# Substitutions in a nanobody modelled against ATP synthase subunit epsilon

The starting design was a 115-residue nanobody directed at the epsilon subunit of F0F1 ATP synthase from Bacteroidales. All structures and binding changes were computed, not measured in the laboratory. Numbering is sequential along each chain rather than by an antibody scheme.

Target: MLVNVYTPEFTRSFEASAVFLPGSSAPFEVLPGHAPIISTLEAGELRWRGAEGEESLAIKSGAVRVSNDTVEICAEV

Starting design: QVQLQESGGGLVQAGGSLRLSCAVSGISIRNYAMYWYRQAPGKQRELVAIILRGGMRLYADSAKGRFTISRDNTKNTVYLQMDNLKPEDTAVYYCNAGTVYEDYWGQGTQVTVSS

In silico complex, binder last:
Amino acid sequence: MLVNVYTPEFTRSFEASAVFLPGSSAPFEVLPGHAPIISTLEAGELRWRGAEGEESLAIKSGAVRVSNDTVEICAEV
Amino acid sequence: QVQLQESGGGLVQAGGSLRLSCAVSGISIRNYAMYWYRQAPGKQRELVAIILRGGMRLYADSAKGRFTISRDNTKNTVYLQMDNLKPEDTAVYYCNAGTVYEDYWGQGTQVTVSS
């Protein structure tokens, strides 16, 4: 899956096999083939599994759009 | 107690280089995302760079291509290599260790770039 992270300070793209998101209703995970979704994100950890292992980024708030195995995240860090 | 201590700031001519260090005690930096921020007089503090626990580096647009964040987990120290410095880089630079629940700051080190 392609992941695009946008913040006021930076933009970063990377590949991930799984993304774990701090959804405003509940945490949720995005895997390849996930149905299209738009959700808000609350304060928490954005986590993902990449080629070099797992990473996490603390965020204060955000939103996510998933479509066609692409995960687009707008966040404040 | 947790302490972050920045060093390596100073006065440098435009086009020059500086290497900042952040020596950390009281926590193991391998368990934290490590940040550099800067604050120029009369401006809001702004993010410069992040190094994540797994080693991914993230840079503000103003720093891309000129600054490099790194860490040495065995020395519990974070670095910011600053190359091709410009007068606009003049600021106090702060080291930060953060998680969702924890937020530790250094005292800052002054960087002044003369034209």

The binder sat mainly against the target's strands through CDR2. Its Leu52 and Met56 packed against target Trp48 and Glu55, with Met56 also reaching Arg12 and Phe14. Binder residues 54 to 56 made backbone hydrogen bonds to Glu55, and Arg57 to Arg12, while Arg53 engaged target Glu45 and Ser56. Binder Leu47, Ile50 and Leu58 gathered around target Phe10, framework Asp61 hydrogen-bonded to Glu9, and Val100 in CDR3 rested on Gly44, Glu45 and Ala58.

Each variant was built on the current lead, the best design up to that point.

## 1. Y35V+R57Y

With Y35V+R57Y, the binder was predicted to bind far less tightly than the starting design. Tyr35 in CDR1 had grazed target Ala58, and Arg57 had bonded to target Arg12 through the backbone. The variant had no reliable pose, and neither substitution could be blamed individually.

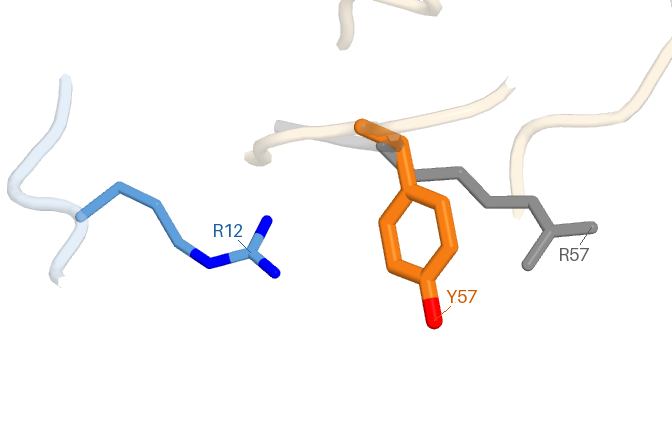
R57Y near target Arg12, laid onto the earlier pose, with the old side chain gray, the new one orange and target residues blue. In every panel, a dashed line is a polar contact in that particular model; some don't hold up in repeat predictions, and the text doesn't count them.

## 2. R53K+G55S

After R53K+G55S, the modelled binder held the target more tightly than the starting design did. Arg53's salt bridge to target Glu45 and hydrogen bond to Ser56 gave way to light contact between Lys53 and target Glu55 and Ser56. Binder Ser55 kept the backbone bond to Glu55. These contacts did not explain the gain. The variant became the current lead, carrying both substitutions forward.

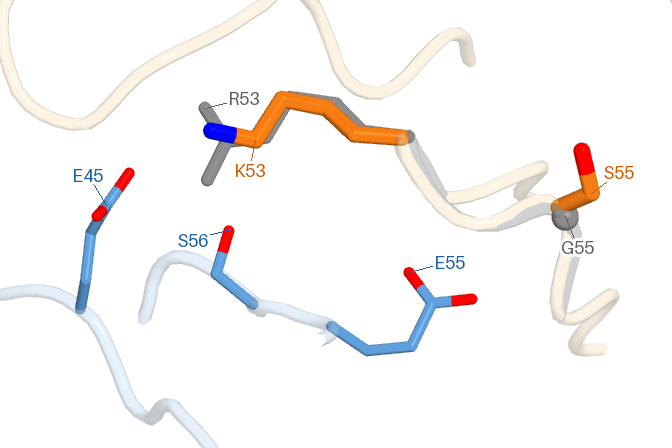
R53K+G55S with target Glu45, Glu55 and Ser56.

## 3. L58K

According to the prediction, the L58K variant bound far worse than the current lead. Leu58 had packed against target Phe10 and Arg12, whereas the lysine variant could not be placed confidently. A positive charge probably suited neither the aromatic ring nor the nearby arginine.

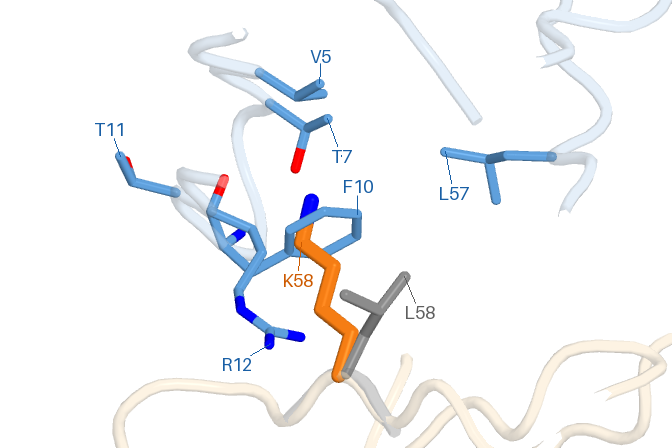
L58K laid onto the earlier pose, with target residues including Phe10 and Arg12.

## 4. L52F+V100D

In the L52F+V100D variant, predicted recognition was far poorer than in the current lead. No dependable pose emerged. Phenylalanine may have crowded Leu52's site against target Trp48 and Glu55, or aspartate may have been repelled by target Glu45, on which Val100 had rested.

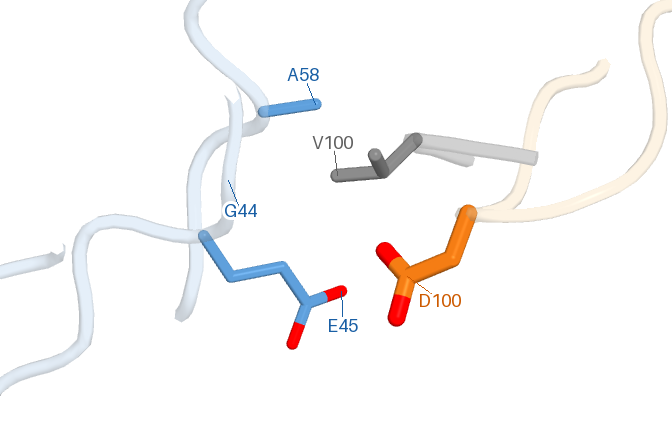
V100D laid onto the earlier pose, with target Gly44, Glu45 and Ala58.

## 5. M56N

With M56N, the binder was expected to bind far less tightly. Met56 had spanned target Arg12, Phe14, Trp48 and Glu55, and the variant's placement was uncertain. Short, polar asparagine presumably could not replace a long, flexible hydrophobic chain against these aromatic rings.

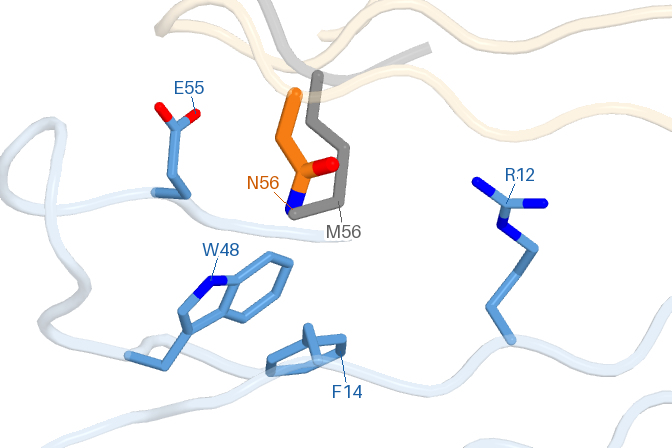
M56N with target Arg12, Phe14, Trp48 and Glu55.

## 6. L52Y+T99L

After L52Y+T99L, the modelled hold was far looser than the current lead's. Thr99 in CDR3 had only brushed target Ala58, while Leu52 had lain against Trp48 and Glu55. This second aromatic replacement at 52 also gave no trustworthy pose, suggesting limited room, although neither had been tested alone.

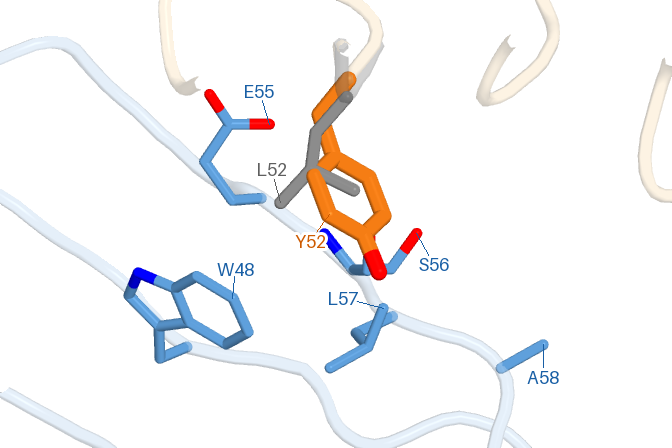
L52Y laid onto the earlier pose, with target residues including Trp48 and Glu55.

## 7. G98R

The G98R variant was predicted to bind better than the current lead. Gly98 in CDR3 had made no persistent contact, whereas arginine just reached target Val77, and Val100 lost its packing on Ala58. So faint a contact hardly explained the gain, and replacing a flexible glycine may instead have steadied the loop. This variant became the current lead.

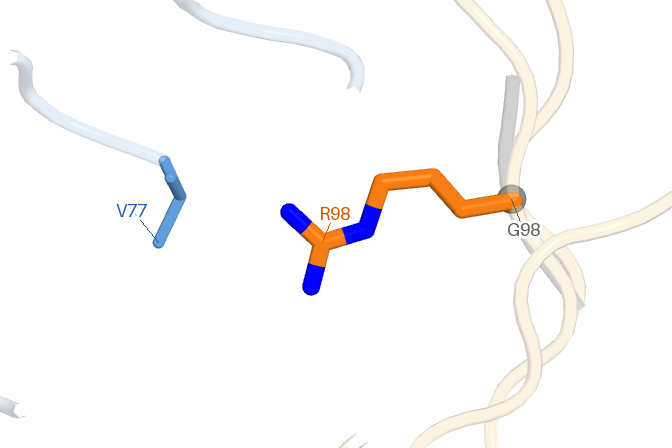
G98R with target Val77.

## 8. S55D+L58Y

In the S55D+L58Y variant, computed recognition was far poorer, and no convincing pose was found. Ser55 had made a backbone bond to target Glu55, which might repel an aspartate. Tyrosine may also have been too bulky for Leu58's place against target Phe10 and Arg12.

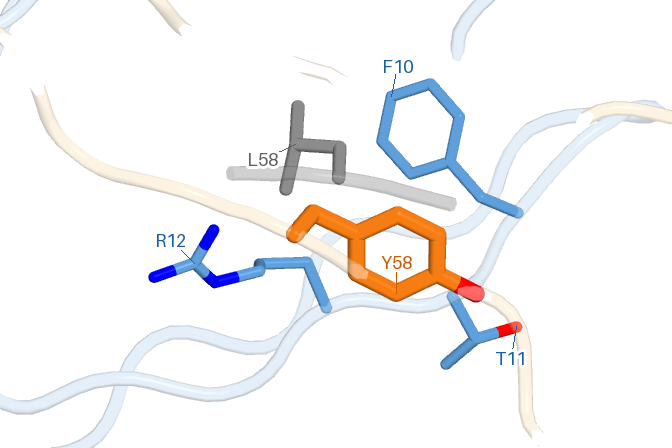
L58Y with target Phe10, Thr11 and Arg12.

## 9. Y101D+E102D

With Y101D+E102D, predicted binding was about as tight as before. Neither CDR3 position contacted the target consistently, before or after, which probably explained the tolerance. The current lead was retained.

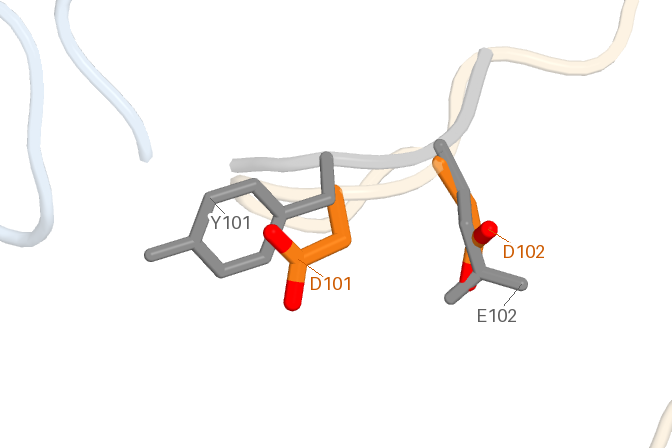
Y101D+E102D, with no target residue close enough to draw.

## 10. E102D

After E102D alone, the modelled binder held on about as tightly as the current lead. The shorter acid remained out of contact. Binder Val100 regained its packing on target Ala58 without evident benefit, and the substitution was not kept.

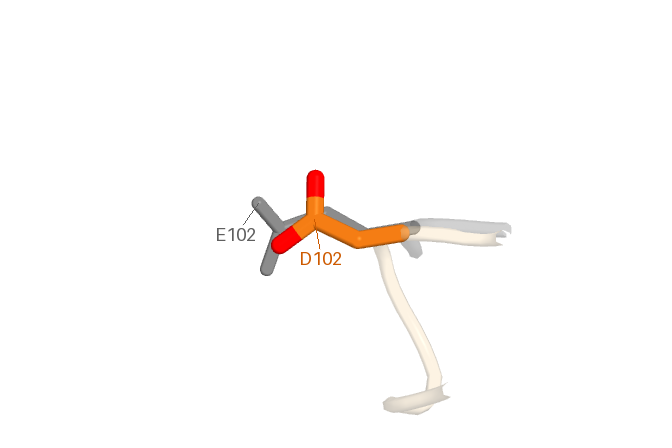
E102D, with no target residue within drawing range.

## 11. Y101D

According to the prediction, the Y101D variant bound much as the current lead did. Neither the ring nor the acid engaged the target steadily, so the neutral result for the pair had not concealed opposing effects.

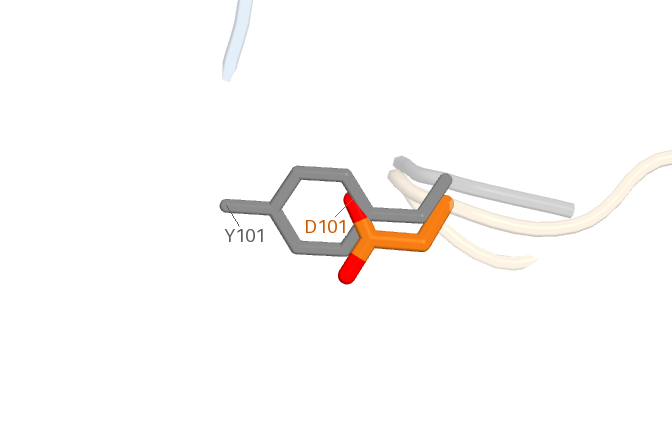
Y101D, with no target residue nearby to show.

## 12. K53V+T99P

In the K53V+T99P variant, predicted recognition was far poorer. Lys53 had lightly touched target Glu45, Glu55 and Ser56, and Thr99 had skimmed Ala58. The variant lacked a credible pose, perhaps because valine removed a charge complementary to the glutamates, or because proline distorted CDR3.

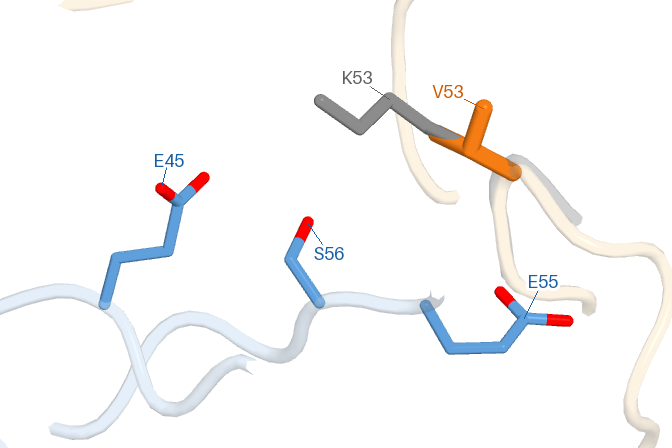
K53V laid onto the earlier pose, with target Glu45, Glu55 and Ser56.

## 13. S55H+M56E

With S55H+M56E, the binder was predicted to bind far less tightly. Both positions kept their backbone bonds to target Glu55, and salt bridges formed from binder Glu56 to target Arg12 and from Lys53 to Glu45. However, Glu56 lost methionine's packing on Phe14 and Trp48 and brought negative charge close to Glu55. These costs probably outweighed the new bridges, though His55 may have contributed.

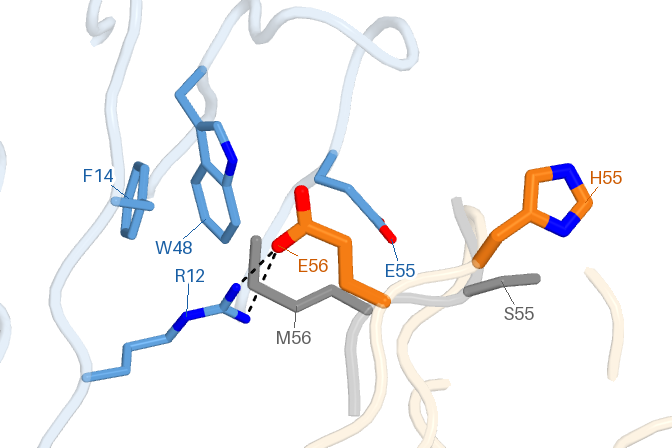
S55H+M56E with target Arg12, Phe14, Trp48 and Glu55.

## 14. Y59Q+T99D

After Y59Q+T99D, the computed hold roughly matched the current lead's. Tyr59 in CDR2 had grazed target Glu9 and Phe10, and glutamine grazed only Phe10. Asp99 lost threonine's faint contact with Ala58, while binder Leu58 gained packing on target Leu57. Both substituted positions seemed peripheral, and neither change was kept.

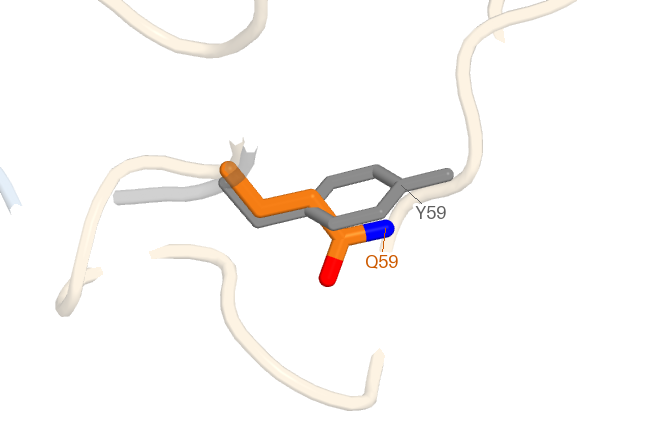
Y59Q, with no target residue close enough to draw.

## 15. Y59F

The Y59F variant was predicted to bind about as well as the current lead. Phenylalanine preserved the light contact with target Glu9 and Phe10, implying that the tyrosine hydroxyl contributed little.

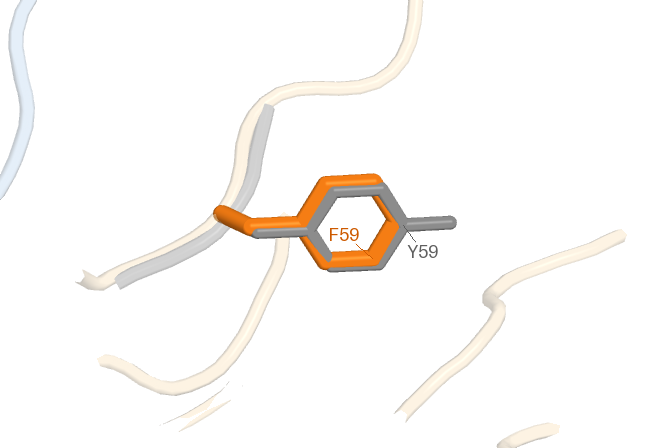
Y59F, with no target residue within drawing range.

## 16. R57L+L58F

In the R57L+L58F variant, modelled recognition was far poorer. Yet binder Leu57 kept the backbone bond to target Arg12, and Phe58 still packed against Phe10 and Arg12. The contacts therefore left the loss unexplained, although an imperfect fit of the larger ring or removal of the binder's arginine could have mattered.

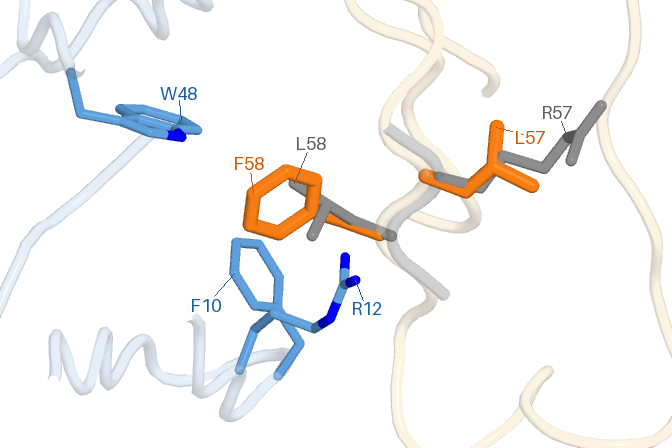
R57L+L58F with target Phe10, Arg12 and Trp48.

## 17. K53G

With K53G, the binder was expected to bind far less tightly, and it could not be positioned reliably. Lys53 thus mattered despite its slight contact with target Glu45, Glu55 and Ser56. Its charge may have complemented this acidic patch, and glycine may also have loosened CDR2.

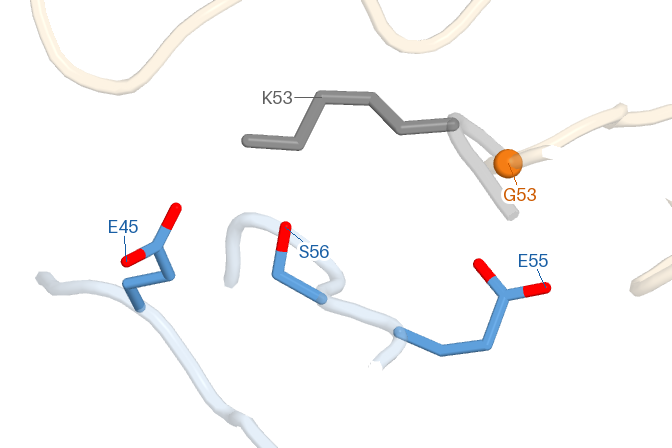
K53G laid onto the earlier pose, with target Glu45, Glu55 and Ser56.

## 18. L58P

After L58P, the predicted hold was far looser than the current lead's. Proline lost leucine's packing on target Phe10 and Arg12, and binder Met56 ceased to pack on Glu55. Binder Tyr37 gained a hydrogen bond to target Glu9, Lys53 a salt bridge to Glu45, and Val100 packing on Ala58, but these apparently could not compensate.

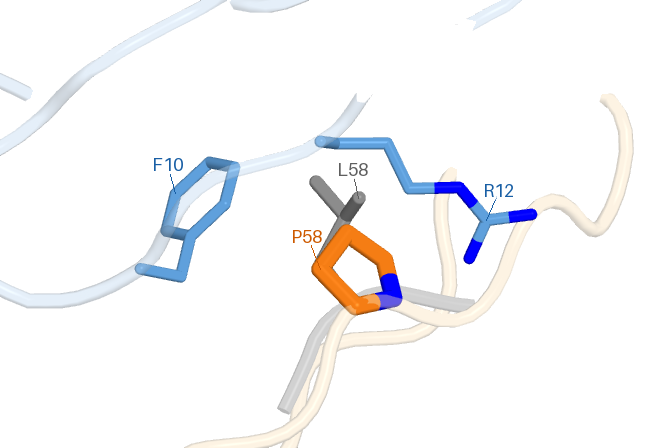
L58P with target Phe10 and Arg12.

## 19. S55Y+M56Y

According to the prediction, the S55Y+M56Y variant bound far worse than the current lead, with no reliable pose. Both original residues had made backbone bonds to target Glu55, and Met56 had fitted against Phe14 and Trp48. Adjacent tyrosines may have been too bulky to preserve this arrangement.

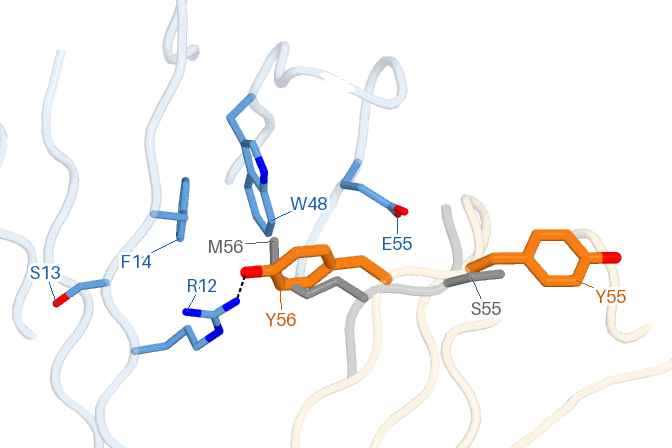
S55Y+M56Y with target Arg12, Ser13, Phe14, Trp48 and Glu55.

## The resulting design and the target's preferences

The best design carried R53K+G55S+G98R. It was predicted to bind far better than the starting design, with moderate confidence in its interface.

Final design: QVQLQESGGGLVQAGGSLRLSCAVSGISIRNYAMYWYRQAPGKQRELVAIILKGSMRLYADSAKGRFTISRDNTKNTVYLQMDNLKPEDTAVYYCNARTVYEDYWGQGTQVTVSS

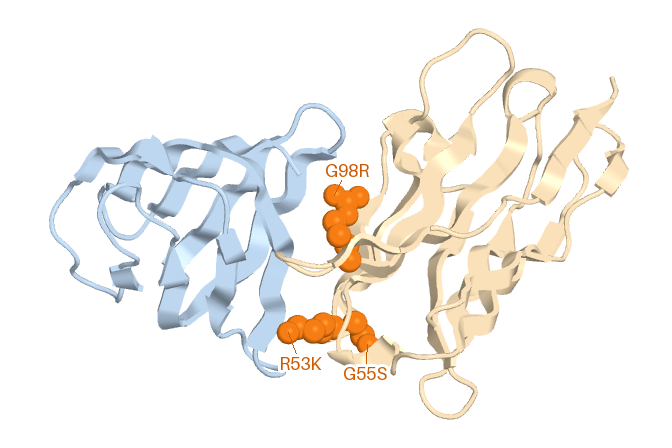
The final complex, with the target pale blue, the binder pale orange and side chains that differ from the start as orange spheres.

The predictions favored an interface carried by CDR2, with backbone bonds from binder residues 54 to 57 to target Glu55 and Arg12. Around these they favored non-aromatic hydrophobic side chains: Met56 against target Phe14 and Trp48, Leu58 against Phe10 and Arg12, and Leu52 against Trp48. Binder Leu47 and Val100 supplied flanking packing. A positive residue at 53, facing the target's glutamates, was preferred, as was arginine over glycine at 98. Positions 59, 101 and 102 tolerated the changes tried without benefit.

The predictions argued against asparagine at 56, lysine or proline at 58, and glycine at 53. Less certainly, since they came only in pairs, they disfavored aromatic residues at 52, 55, 56 and 58, acids at 55, 56 and 100, and replacement of Arg57. Above all, they favored preserving the hydrophobic packing, whose loss added salt bridges did not offset.